# Mutating a minibinder against an Hcp1 family effector

A tryptophan lies in a loop near the C terminus of the target, an Hcp1 family effector of the type VI secretion system. Its broad indole ring offers both a surface to pack against and a hydrogen bond donor. The starting design, a 70-residue minibinder with three helices, gathers several phenylalanines around it.

Target sequence: MPMPCYLHLQGKQQGKIEGSCSIKGREGTIQVQAFDYAVELPKNPQTGLPTGRRVHNPIMITKEIDKSSPKLFQALCTGEQMSKVTLDWYRINPQGKEEKYYTTELENATVVSMRTWMPNVLRTEDRQMGHMEDVSFAFEKITVTWADGGISGEDSWNSPKS

Starting binder sequence: GREEEERRARIKEVDHEMFQLFIEFLQRKFREDPEAARAAHRSSRAMAELEDEFFRENAERERELYAAAQ

Predicted complex (target, then binder):
Amino acid sequence: MPMPCYLHLQGKQQGKIEGSCSIKGREGTIQVQAFDYAVELPKNPQTGLPTGRRVHNPIMITKEIDKSSPKLFQALCTGEQMSKVTLDWYRINPQGKEEKYYTTELENATVVSMRTWMPNVLRTEDRQMGHMEDVSFAFEKITVTWADGGISGEDSWNSPKS
Amino acid sequence: GREEEERRARIKEVDHEMFQLFIEFLQRKFREDPEAARAAHRSSRAMAELEDEFFRENAERERELYAAAQ
């Protein structure tokens, strides 16, 4: 059963950028309601064969407007890098308890776009949605880790091809 | 030995500088054309085209930086 993930931000200028999450054990984080990220090998459409090295798309997260929003806005406008961006992924274990099972970490990440939006809150199906923003990060290094056993993979934007 | 490790460190610093230049390029592109930002999220092909454009615009700078790090 999927749960939100939780975002931690460390800015090189502003320091720790806290969100408004009040969930016990995750206070001060940013609750991420949607996440979109792809890494792909570009392909020749006729042959299906790779034509270049892998490409990392920026990571986009969707969150409600909260106390992190002005600081993320400022980071975008100034080009401030995050020394670390961490996403903690949770699931419900067989004992019915929430557990962190996966982590995505970015190093030298930069906010490259923000989009603030709201669904039509006069429609019944949309009334429970908050005031939302999409925040996108480009990054120099990504590390993904499966918690049990510390199984990780990593890649850097301009790493050697061999 | 130690000299080879120092050379690798200088090359790594150039990799980081190239990334900084790439970020400045992306910020400019996304500022000039917000649709480009949305396309980069939806399409690895669009993102690859931006990377290709960046390396074409910066080919001489890249050569100079890596040559200096030799």

None of these binders has been made or tested; all structures and binding effects are computed.

The tryptophan is target W157, and the binder meets it with F19 and F22 from helix 1 and E51, F54 and F55 from helix 3. Helix 1 also lies along the target strands carrying T110, V112, F139 and E140. Where helix 2 gives way to helix 3, the binder faces target E40, N57, P58 and M60.

Mutations always refer to the binder. Each variant is compared with its parent, the best design up to that point.

## H41N+S44T

With H41N+S44T, the binder is predicted to bind more tightly. In helix 2, H41 packs on target M60 and hydrogen bonds to the backbone of P58. The smaller asparagine stays against M60, hydrogen bonds to target S136 and makes a backbone hydrogen bond with N57.

At the start of helix 3, threonine preserves the serine's hydrogen bond to target E40, gives up the one to N57, and packs on A38 and N57 as well as E40. Its extra methyl group may fill space, though either mutation could account for the gain. This variant becomes the parent.

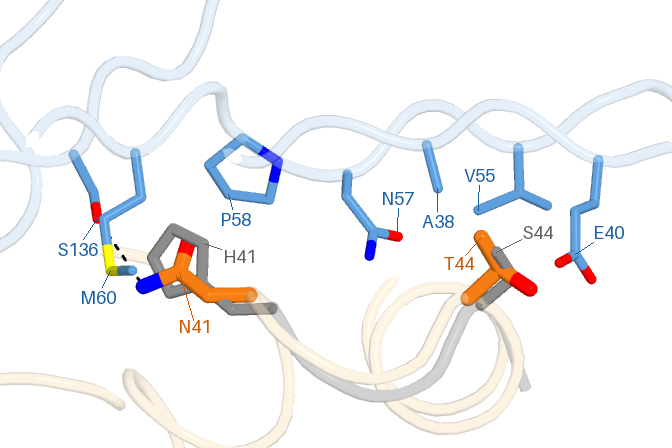
H41N+S44T near target E40, N57, M60 and S136, with old side chains in gray, new ones in orange and target residues in blue. In every panel, a dashed line is a polar contact in that particular model; the text counts only contacts that most of the models share.

## M18L+A40G+F55I

Computed binding goes down with M18L+A40G+F55I. Position 18 only grazes target W157 and N158 with either side chain, but I55 loses the packing that phenylalanine had on W157. G40, in helix 2, keeps its backbone hydrogen bond to target N57, and binder S43 gains one. Next door, N41 loses hold of target M60 and S136. The losses at 41 and 55 are both plausible causes, and the parent stays.

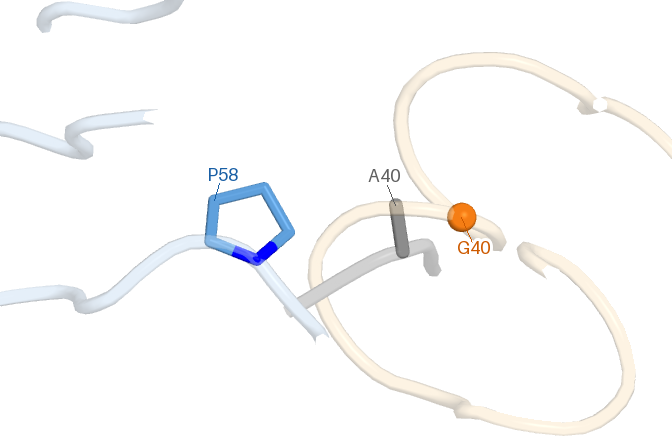
A40G beside target P58.

## A40G

Alone, A40G is predicted to be harmful. The backbone hydrogen bond to target N57 fades to a faint contact, and binder N41 again leaves target M60 and S136, bonding to S113 instead. Glycine allows more backbone freedom than alanine, which in this parent may unsettle its neighbor. The mutation is set aside.

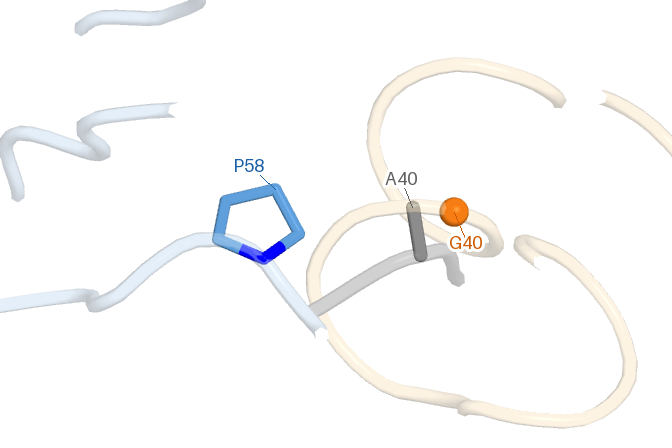
The single mutation A40G, with target P58.

## I23A

I23A makes the design more likely to bind, by the model. Alanine still packs on target T110, and new contacts appear along helix 1: binder F19 reaches target A138, L26 packs on V112, and Q27 hydrogen bonds to the backbone of V111. The bulky isoleucine probably held the helix away from the strands, so a smaller side chain can yield a closer fit. I23A is carried forward.

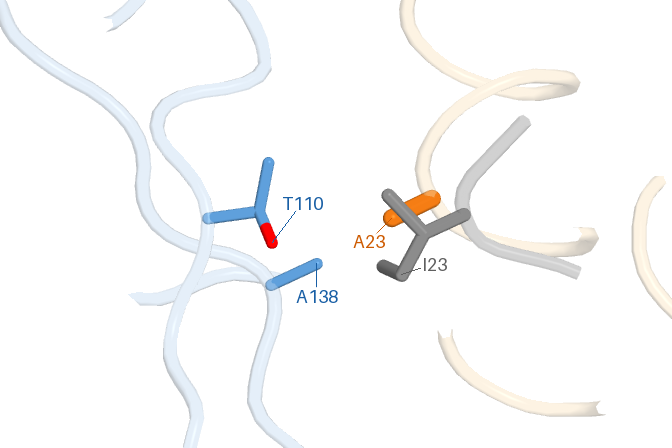
I23A with target T110 and A138.

## L26I

The L26I variant is predicted to bind more weakly. Both isomers pack on target V112, and binder Q27 and T44 even gain packing on target T110 and N57, so the contacts do not explain the decline. One possibility is that isoleucine, branched close to the backbone, fits helix 1 less comfortably. Leucine stays.

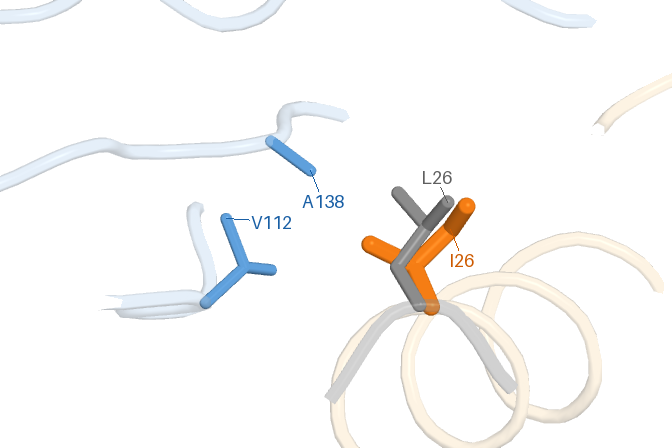
L26I with target V112 and A138.

## N41L

Computed binding goes down sharply with N41L. Leucine packs on target P58 and makes a backbone hydrogen bond with N57, but the contacts with M60 and S136 disappear. Although close to asparagine in size, it has no amide to offer the serine hydroxyl, which suggests that this pocket needs a polar partner. The parent keeps N41.

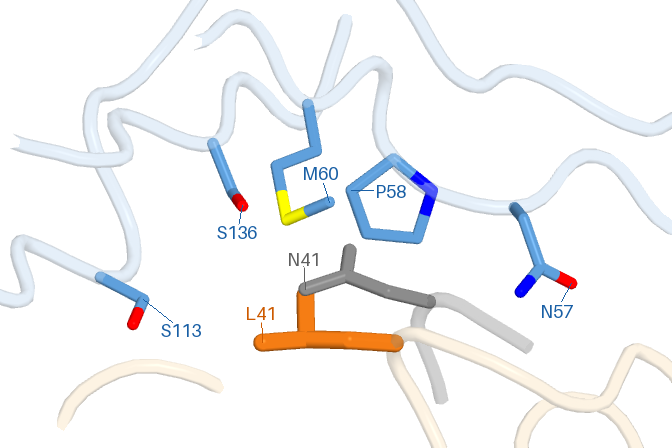
N41L among target N57, P58, M60, S113 and S136.

## F19D+E51D

F19D+E51D leaves the design far less likely to bind, by the model, and the binder can no longer be placed with confidence. In the parent, F19 packs on target A138, F139, E140 and W157, while E51 hydrogen bonds to W157. Aspartate at 19 would put a negative charge on a largely nonpolar patch beside a glutamate, and the shorter acid at 51 might not reach the indole. Their effects cannot be separated, and neither is kept.

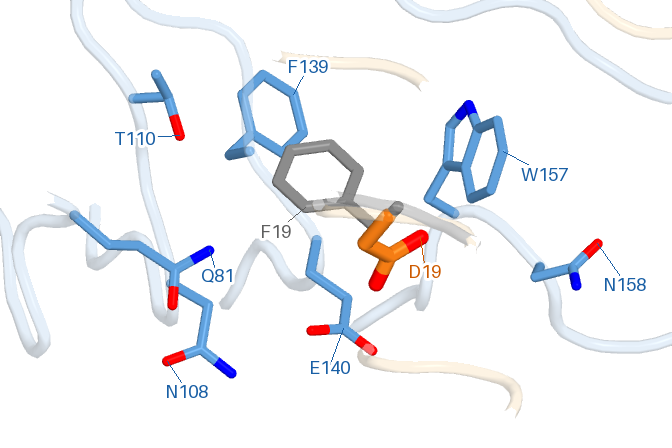
F19D near target F139, E140 and W157, with the variant laid onto the parent's pose.

## A36V+A40G+E51L

Together, A36V+A40G+E51L are predicted to be helpful. Position 36 has no lasting contact with the target before or after. In helix 3, L51 trades the glutamate's hydrogen bond for packing on target V55 and W157, a natural setting for leucine. G40 retains its backbone bond to target N57.

Elsewhere, binder M18 packs on target W157, N41 adds a hydrogen bond to S113, and S43 makes a backbone bond with N57. Binder R38 moves away from the like charge of target R115, while Y66 loses its bond to N158.

E51L is an attractive explanation, but it is not isolated. A40G, unfavorable on its own earlier, may behave differently in this background or simply be outweighed. All three mutations enter the new parent.

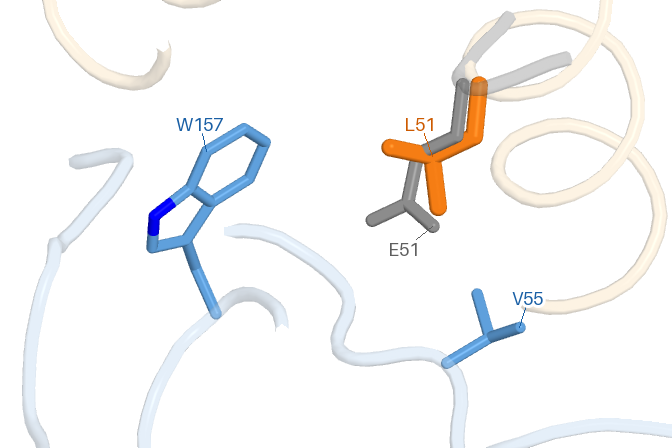
E51L against target V55 and W157.

## D15E+A48D+E62I

Computed binding is essentially unchanged by D15E+A48D+E62I. Position 15 remains at the fringe of target E140 and W157, and position 62 makes no steady contact. D48 still packs on target V55 and adds a salt bridge and a backbone hydrogen bond with R53. Binder L51 and D52 also engage that arginine, but F55 leaves W157. The changes may cancel, or an exposed salt bridge may be worth little in water. The parent stands.

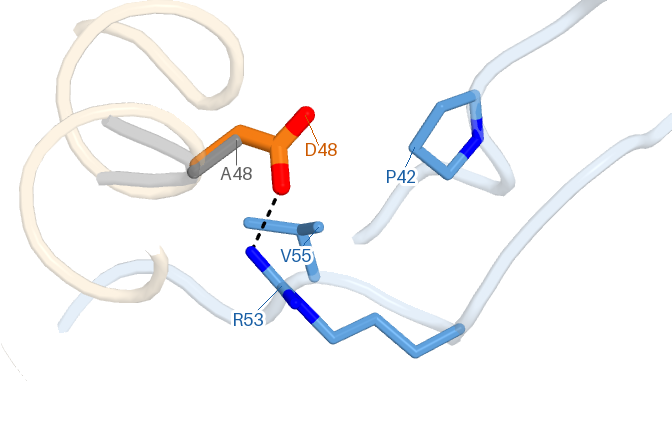
A48D with target P42, R53 and V55.

## E13K

E13K is predicted to be harmless, with no gain either. Neither side chain at this helix 1 position holds a contact with the target, which probably explains why reversing the charge matters so little. It is not adopted.

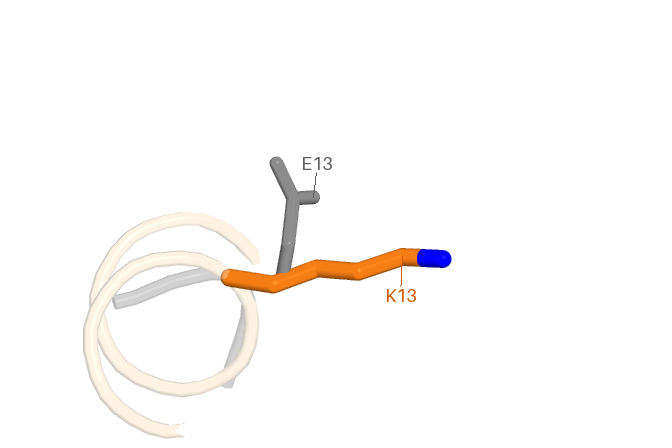
E13K, with no target residue close enough to be drawn.

## A48Q

By the model, A48Q is about as likely to bind as its parent. Glutamine keeps the packing on target V55 and extends to P42. Position 48 appears to have room for a longer side chain without needing one, and alanine remains.

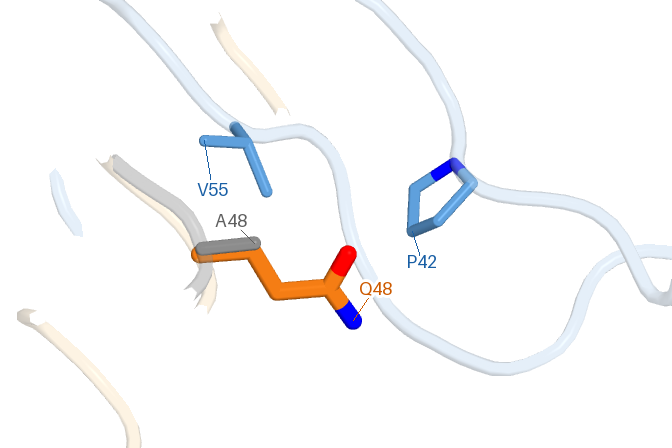
A48Q beside target P42 and V55.

## Q20A+F55V+E62K

Q20A+F55V+E62K leaves computed binding about level. Position 20 only brushes target Q81 in either form. V55 packs on target P160 in place of W157, and K62, previously a glutamate out of contact, hydrogen bonds to the P160 backbone. Binder M18, L51 and Y66 also pick up contacts with target S159 or P160. These may compensate for the missing aromatic ring, but the variant does not replace the parent.

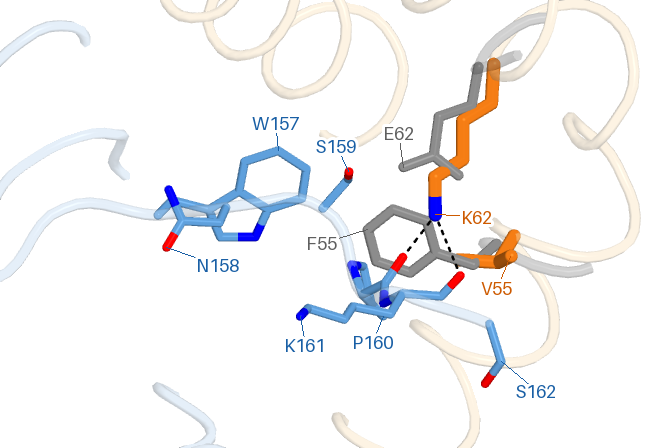
F55V+E62K along the target segment from W157 to S162.

## G40S

G40S is predicted to weaken binding. Serine keeps the backbone hydrogen bond to target N57, but binder S43 and T44 lose theirs, and N41 loses its bond to S113. Binder M47 gains packing on N57, while R38 again approaches target R115. Since glycine itself fared worse than alanine in an earlier parent, the best residue here probably depends on how the surrounding junction sits. G40 is retained.

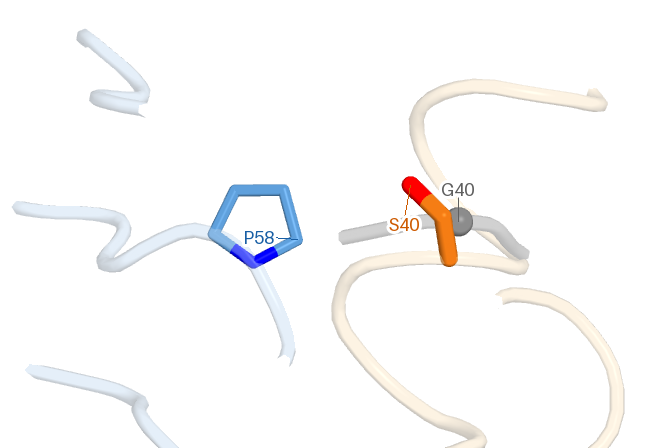
G40S next to target P58.

## Q70I

The predicted effect of Q70I is neutral. The binder's last residue has no steady contact with the target as glutamine or isoleucine, so the added hydrophobic surface seems to find no partner. The parent is unchanged.

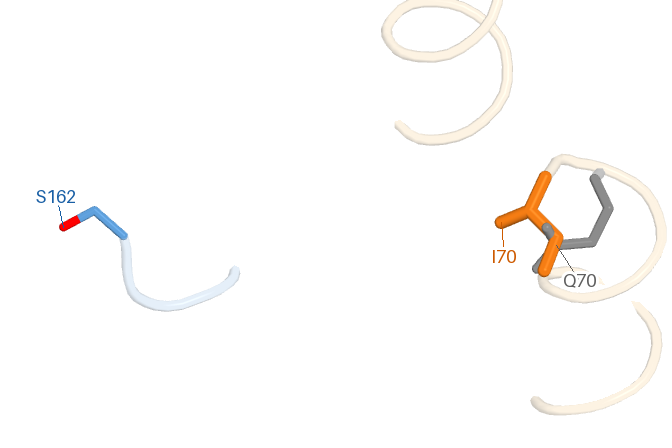
Q70I with target S162.

## T44D

The T44D variant is predicted to bind far more weakly. Threonine packs on target A38, V39 and E40 and hydrogen bonds to E40. Aspartate loses the A38 and V39 packing and sets a negative charge beside E40, so repulsion is a likely cause. It does hydrogen bond to target N57, and binder F30 and M47 gain some packing. However, G40 and S43 lose their backbone bonds to N57, and L51 leaves W157. Threonine stays.

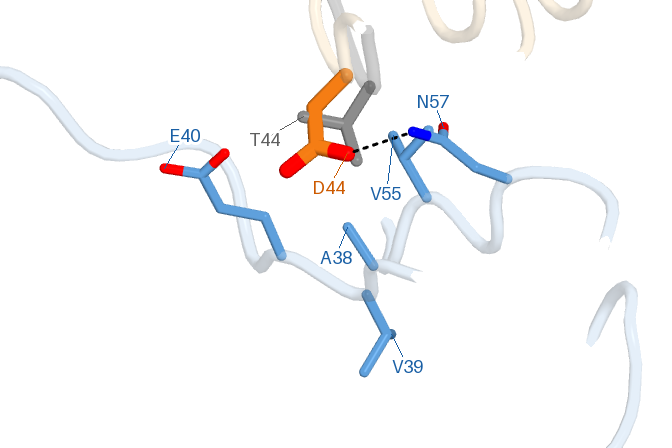
T44D among target A38, V39, E40 and N57.

## D15Q+F19L+E62R

With D15Q+F19L+E62R, the design is much less likely to bind, by the model, and no reliable pose emerges. In the parent, D15 is peripheral and E62 is out of contact, and other substitutions at both were tolerated. Suspicion therefore falls on F19L, although it is not tested alone. Leucine is hydrophobic but may be unable to span target F139, E140 and W157 as the flat ring does. The variant is dropped.

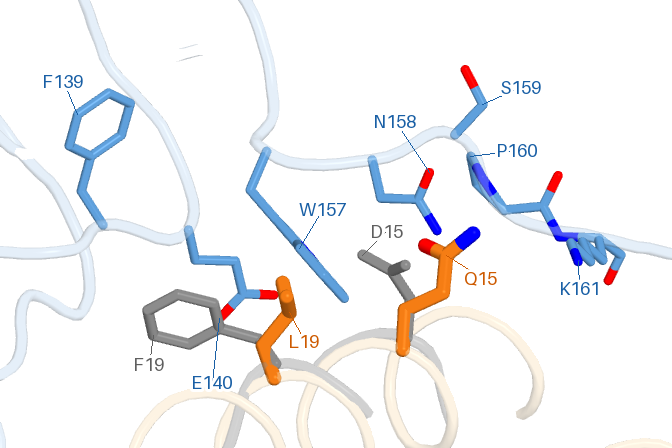
D15Q+F19L near target F139, E140, W157 and N158, with the variant laid onto the parent's pose.

## The final design

The best design overall carries I23A+A36V+A40G+H41N+S44T+E51L. It is predicted to bind far more tightly than the starting design, and its interface is modelled with confidence.

Final binder sequence: GREEEERRARIKEVDHEMFQLFAEFLQRKFREDPEVARAGNRSTRAMAELLDEFFRENAERERELYAAAQ

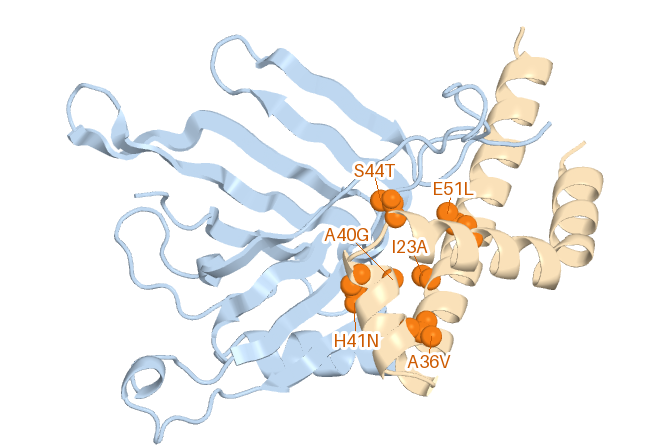
The final complex, with the target in pale blue, the binder in pale orange and side chains that differ from the start as orange spheres.

## What this target wants from a binder

The predictions favor nonpolar side chains around target W157, supplied by binder M18, F19, F22, L51 and F55. F19 looks especially important, since both variants that replace it lose a reliable pose, albeit with other mutations present. F55 appears more negotiable.

Along the strands, they favor a small residue at binder position 23 against target T110, and leucine over isoleucine at 26 against V112. Binder F30 also packs on V112, while Q27 bonds to the V111 backbone and H16 to E140.

At the junction of helices 2 and 3, they favor asparagine at 41 facing target S113 and S136, and a small, uncharged hydroxyl side chain at 44 facing E40. The backbone here bonds to target N57, with binder M47 packing on V55 and P58 nearby. Position 40 needs judging in context, with glycine preferred to serine in the final background.

The clearest things to avoid are leucine at 41, an acid at 44 and bulk at 23. The substitutions tried at peripheral positions 13, 48 and 70 bring no predicted benefit, even when they add contacts.